User: A histidine juts from a helix of my target, a DUF1904 domain-containing protein from unclassified Gammaproteobacteria, and a nanobody is modelled against it.

Target: MSKFIATIQQGHNADDLREHLAKGLQNIAIESFGKEAANSEVKWKVIPKSFAWTAGKPSRTSALICVVPEDLEFETRAKFMAQINDYWVGQTGANPNELLIFTLNNGY

Starting nanobody: QVQLVESGGGLVQAGGSLRLSCAASRSIFSLYQIGWYRQAPGKQRELVADIFSDGDIFYADSVKGRFTIARDNAKNTAYLQMNSLKPEDTAVYYCNAWSPKADTRGLWGQGTQVTVSS

Model: That is target H20, on a helical face that also presents K23, I28, Y87 and Q91. Numbering is sequential along each chain, with no antibody scheme. All structures and binding outcomes here come from a model's assessment of each predicted interface, not from measurement.

User: Binder D54, in CDR2, forms a salt bridge with target K23. Does binding survive D54Y intact?

Model: No, predicted binding weakens greatly, and the mutant cannot be placed reliably on the target. Tyrosine removes a negative charge beside the lysine and adds bulk, either of which could be responsible.

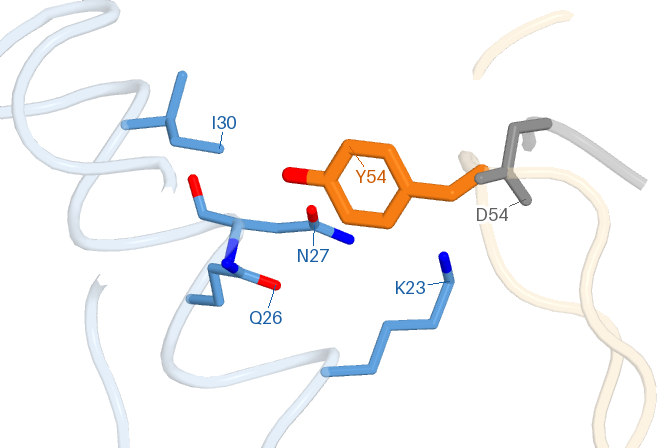
D54Y is overlaid on the earlier pose near target K23 and N27, with the old side chain gray, the new one orange and target residues blue. Dashes in these pictures mark polar contacts in a single prediction; the discussion ignores those that don't recur across predictions.

User: Binder F52 rests against target H20 and K23, and binder F58 against target L17 and H20. In CDR3, P100 meets target I28 and E31, and its backbone hydrogen-bonds to Q83. Tell me whether F52Y, F58W and P100R together improve affinity.

Model: No, predicted affinity drops sharply, with no dependable pose. Three larger side chains may overcrowd the interface, though none can be blamed individually.

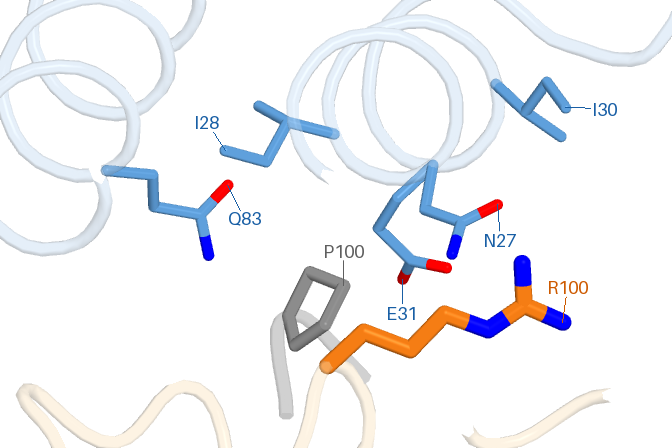
P100R is overlaid on the earlier pose near target I28, E31 and Q83.

User: Besides that proline's contacts, binder D103 pairs with target K79, while binder A102 has no steady partner. I'm worried P100V, A102G and D103G might wreck binding. Should I be?

Model: Yes, binding is predicted to worsen greatly, and the placement becomes uncertain. Losing a proline and gaining two glycines probably loosens CDR3, and the charge that paired with target K79 is gone too.

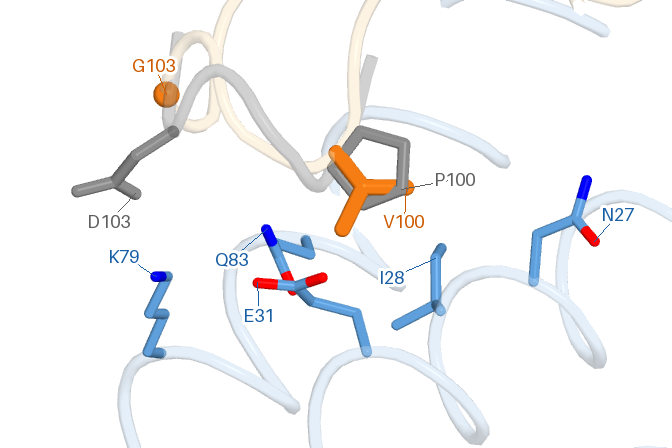
P100V and D103G are shown with target I28, E31, K79 and Q83.

User: Binder Q33, in CDR1, lies against target Y87 and hydrogen-bonds to it. Does binding survive Q33S intact?

Model: No, it is predicted to weaken. There is no reliable pose to inspect, but serine may be too short to reach the tyrosine as glutamine does.

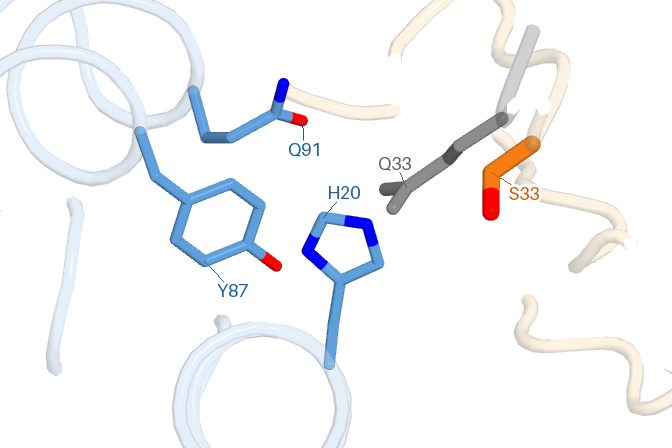
Q33S is shown with target H20, Y87 and Q91.

User: Binder G106, in CDR3, has no lasting partner on the target. Does G106N improve affinity?

Model: Yes, predicted affinity improves, and this mutant replaces the starting nanobody as the running best. N106 only grazes target D86, but binder W98 gains contact with target Q83 and D86, and binder R105 with target Q83. Binder K101 loses its salt bridge to target E31. The benefit may come from the loop settling differently once its flexible glycine is replaced.

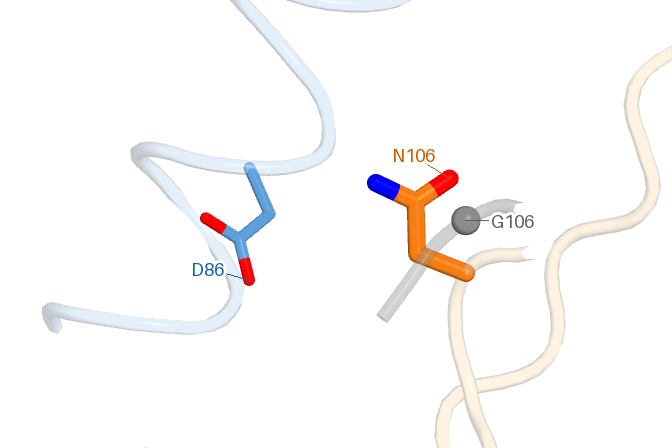
G106N is shown with target D86.

User: The ring of binder F52, in CDR2, lies across target H20 and K23. Should I worry that F52L might wreck binding?

Model: Yes, binding is predicted to be far worse, and no clear pose emerges. Leucine is still hydrophobic, so the flat shape of phenylalanine probably matters against this helix.

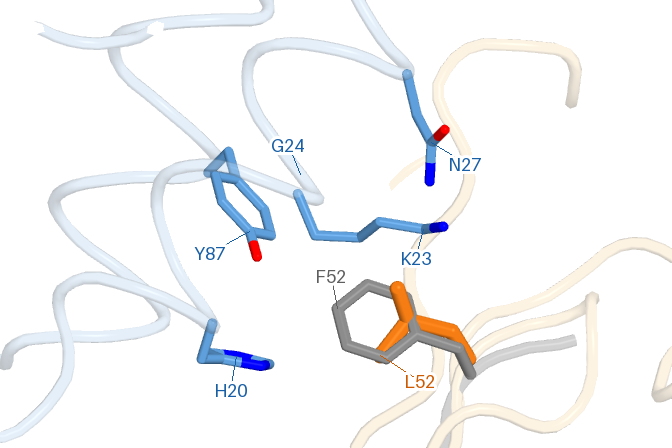
F52L is shown with target H20, K23 and G24.

User: Binder W98, in CDR3, touches target I28, Q83, D86 and Y87, and binder K101 leans on target E31. Does binding survive W98F with K101R intact?

Model: Yes, predicted binding is about the same, though the pair is not carried forward. F98 keeps those contacts except Q83, R101 still meets target E31, and binder R45 gains a hydrogen bond to the backbone of target V89. A smaller aromatic ring apparently suffices here.

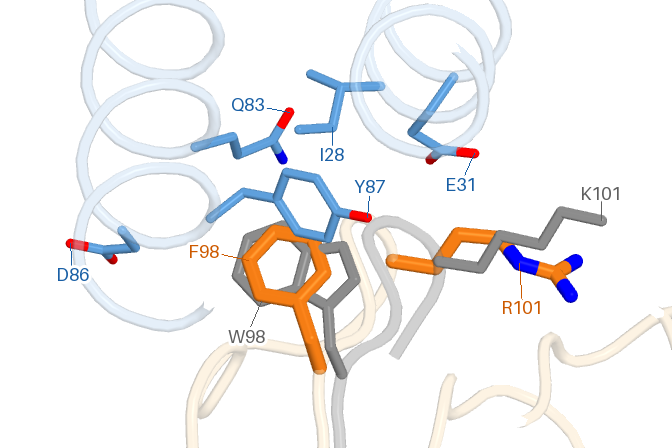
W98F and K101R are shown with target I28, E31, D86 and Y87.

User: Binder L31 and Y32 in CDR1, and S53 in CDR2, make no lasting target contact. Can you tell me whether L31I, Y32P and S53T improve affinity?

Model: Modelled affinity drops severely, leaving no trustworthy pose. Direct contacts don't explain it. Proline might distort the backbone next to binder Q33, but that change is not isolated.

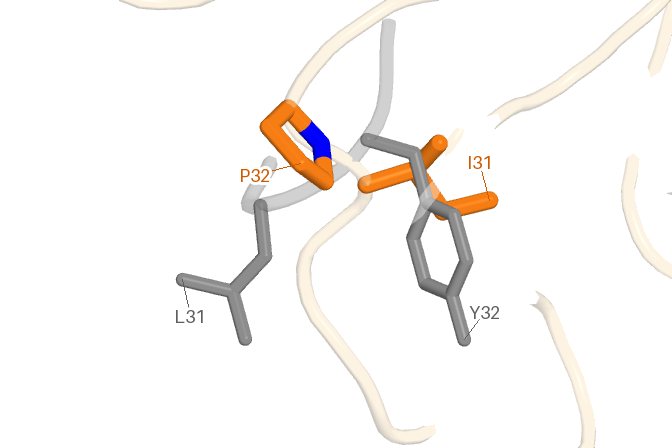
Y32P and L31I are shown with no target residue close enough to draw.

User: Binder R105 touches target Q83 and forms a salt bridge with D86. Binder W98 meets those two plus I28 and Y87, and binder L31 has no steady partner. Should I worry about L31I, W98Y and R105G together?

Model: No, they are predicted to enhance binding, and all three join the running best. Y98 keeps target I28 and Y87, while I31 and G105 make no lasting contact. Binder Q33 gains a hydrogen bond to target Q91, binder F52 trades target H20 for G24, and binder F58 trades target L17 for E19. A less bulky CDR3 may let the nanobody seat better, but no single change can take the credit.

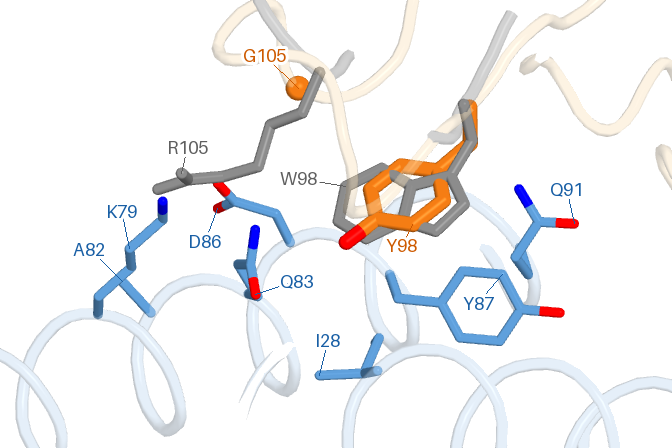
W98Y and R105G are shown with target I28, Q83, D86 and Y87.

User: Binder F52 now sits on target K23 and G24. Does binding survive F52I intact?

Model: No, computed binding weakens greatly, and the pose is uncertain. Target G24 has no side chain, leaving a shallow patch that a flat ring probably covers better than branched isoleucine can.

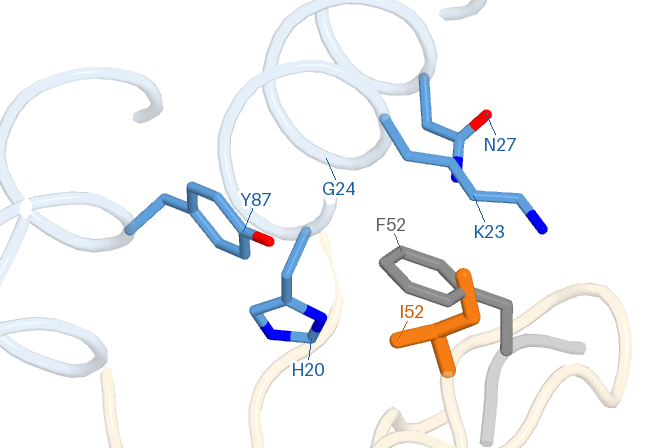
F52I is shown with target H20, K23 and G24.

User: Binder D50, in CDR2, presses against target H20 and hydrogen-bonds to it, near where binder F52 covers target K23 and G24. Does D50L with F52A improve affinity?

Model: No, predicted affinity falls steeply, without a dependable placement. Leucine's side chain cannot hydrogen-bond to the histidine, and alanine removes the ring. Given the single changes at 52, losing the ring might be enough by itself.

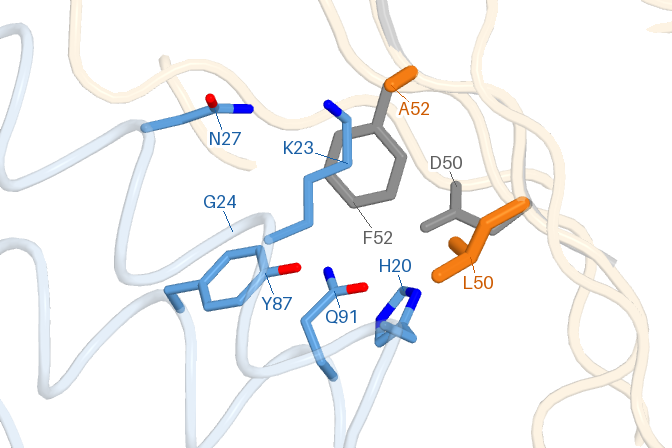
D50L and F52A are overlaid on the earlier pose near target H20, K23 and G24.

User: Beside that same ring, binder F58 touches target E19, H20 and K23, while binder Y98 lies on target I28 and Y87. I'm worried about combining F52I, F58Y and Y98F. Should I be?

Model: Yes, binding is expected to be much worse. I52 only brushes target H20 and K23, Y58 moves to target L17, and F98 holds both its partners. Binder Q33 switches a hydrogen bond from target Q91 to H20. In the framework, Q44 and R45 lose hydrogen bonds while Y37 gains one. F52I is the likeliest cause, since it hurts on its own.

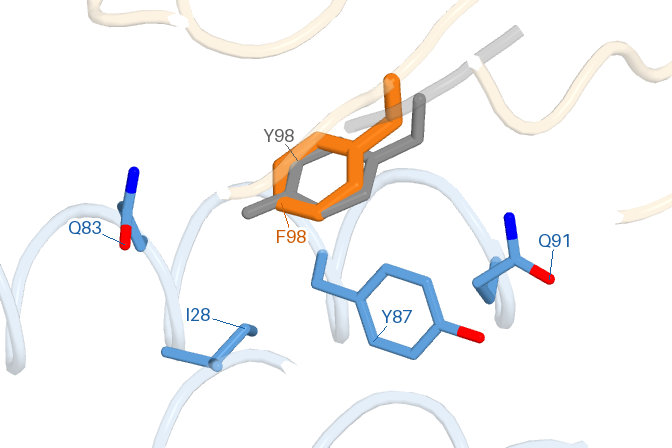
Y98F is shown with target I28 and Y87.

User: Binder D50 still hydrogen-bonds to target H20, and binder I57, also in CDR2, has no regular partner. Does binding survive D50S with I57T intact?

Model: Yes, and it is predicted to improve, so both enter the running best. S50 keeps the hydrogen bond, and T57 makes no lasting contact. Binder F52 regains target H20, binder Y37 hydrogen-bonds to the backbone of target Q91, and binder N106 meets target G90. A smaller polar side chain may satisfy the histidine while allowing a closer approach, although I57T could contribute indirectly.

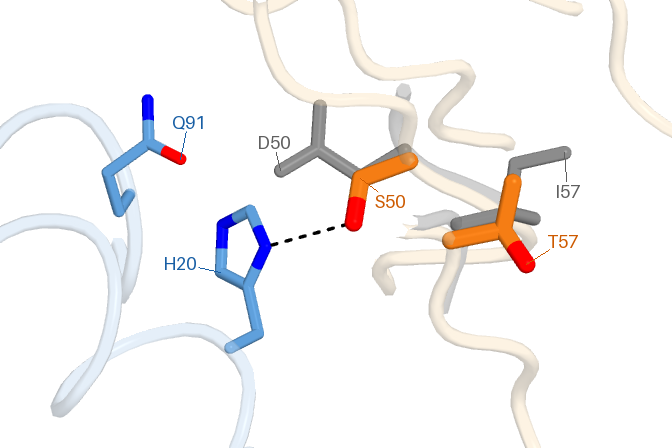
D50S and I57T are shown with target H20 and Q91.

User: Binder Q33 rests on target Y87 and hydrogen-bonds to both Y87 and Q91. Tell me whether Q33Y improves affinity.

Model: No, modelled affinity drops a long way. Y33 touches target H20, Y87 and Q91, but hydrogen-bonds only to Q91. Binder Y32 and Y98 gain contacts, while binder P100 loses target N27 and binder K101 loses a salt bridge to target E31 that is back in the running best. The bulky ring may shift the interface and pull CDR3 out of place.

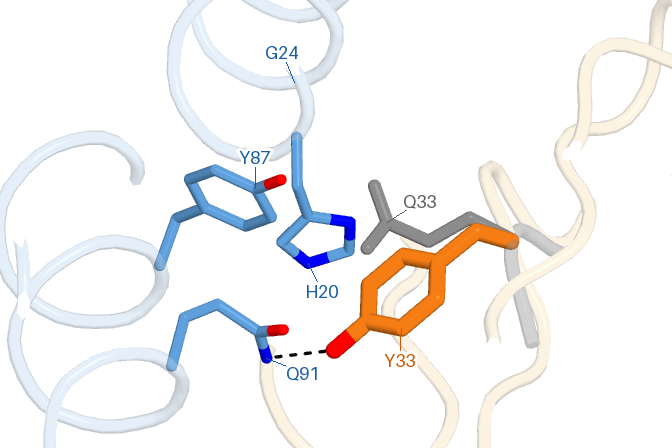
Q33Y is shown with target H20, Y87 and Q91.

User: Binder Y98 lies against target I28 and Y87, and binder D103 now only skims target K79. Should I fear that Y98R with D103A will wreck binding?

Model: Yes, binding is predicted to worsen severely, with no settled pose. A charged arginine probably suits that hydrophobic patch poorly, though the loss of the aspartate cannot be ruled out.

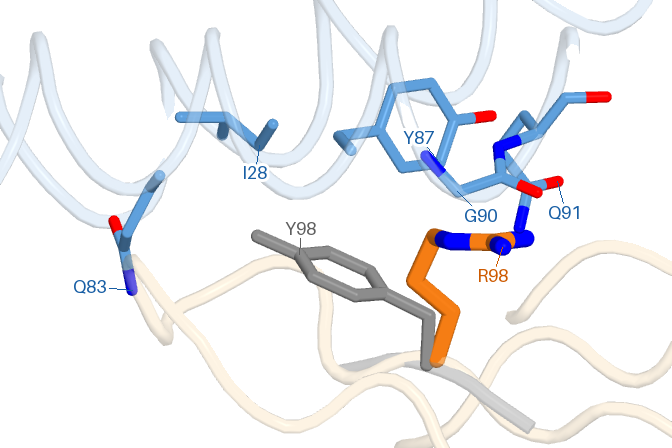
Y98R is overlaid on the earlier pose near target I28 and Y87.

User: Binder F52 covers target H20, K23 and G24. Binder P100 meets target N27, I28 and E31, and its backbone hydrogen-bonds to Q83. Does binding survive F52W with P100L intact?

Model: No, predicted binding weakens greatly. W52 keeps its partners and reaches target Y87, while L100 touches target I28, E31 and Q83 without the backbone bond. Binder Q33 turns toward target H20 and loses its hydrogen bonds to Y87 and Q91. Tryptophan may crowd out that glutamine, though replacing the proline could matter as much.

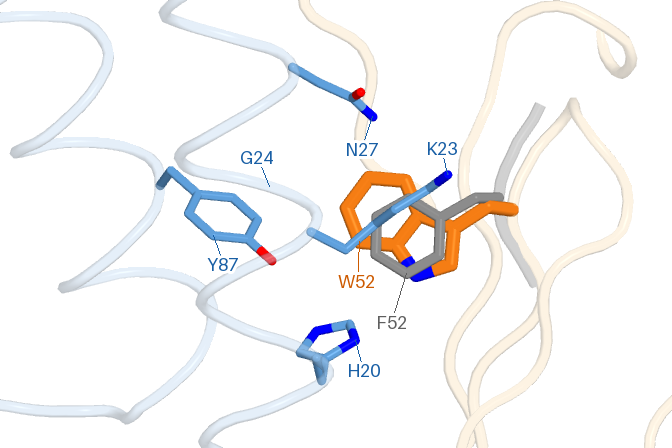
F52W is shown with target H20, K23, G24 and Y87.

User: Which design is best overall?

Model: The one carrying L31I, D50S, I57T, W98Y, R105G and G106N. It is predicted to bind far better than the start, with a confidently modelled interface.

Final nanobody: QVQLVESGGGLVQAGGSLRLSCAASRSIFSIYQIGWYRQAPGKQRELVASIFSDGDTFYADSVKGRFTIARDNAKNTAYLQMNSLKPEDTAVYYCNAYSPKADTGNLWGQGTQVTVSS

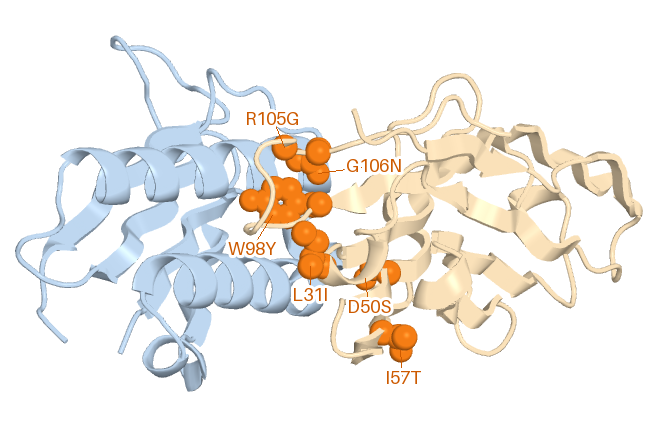
The whole final complex is shown with the target pale blue, the binder pale orange and the side chains that differ from the start as orange spheres.

User: What does this target want from a binder?

Model: Around target H20 and K23, the predictions favor phenylalanine at binder 52, where every replacement, alone or in company, fares far worse. The best design flanks it with a small hydrogen-bonding serine at 50, phenylalanine at 58, and aspartates at 54 and 56 that pair with the lysine.

At target Y87 and Q91 they favor glutamine at binder 33 over a shorter or bulkier residue, with binder Y37, N96 and N106 also hydrogen-bonding to Q91. Binder 98 appears to need an aromatic ring against target I28 and Y87, with some freedom as to which. The best design also keeps P100 against target I28 and a positive charge at 101 for target E31.

The predictions argue against resizing binder 33 or 52, or putting tyrosine at 54. More tentatively, since these come only in combinations, they disfavor proline at 32, arginine at 98 and replacing the proline at 100.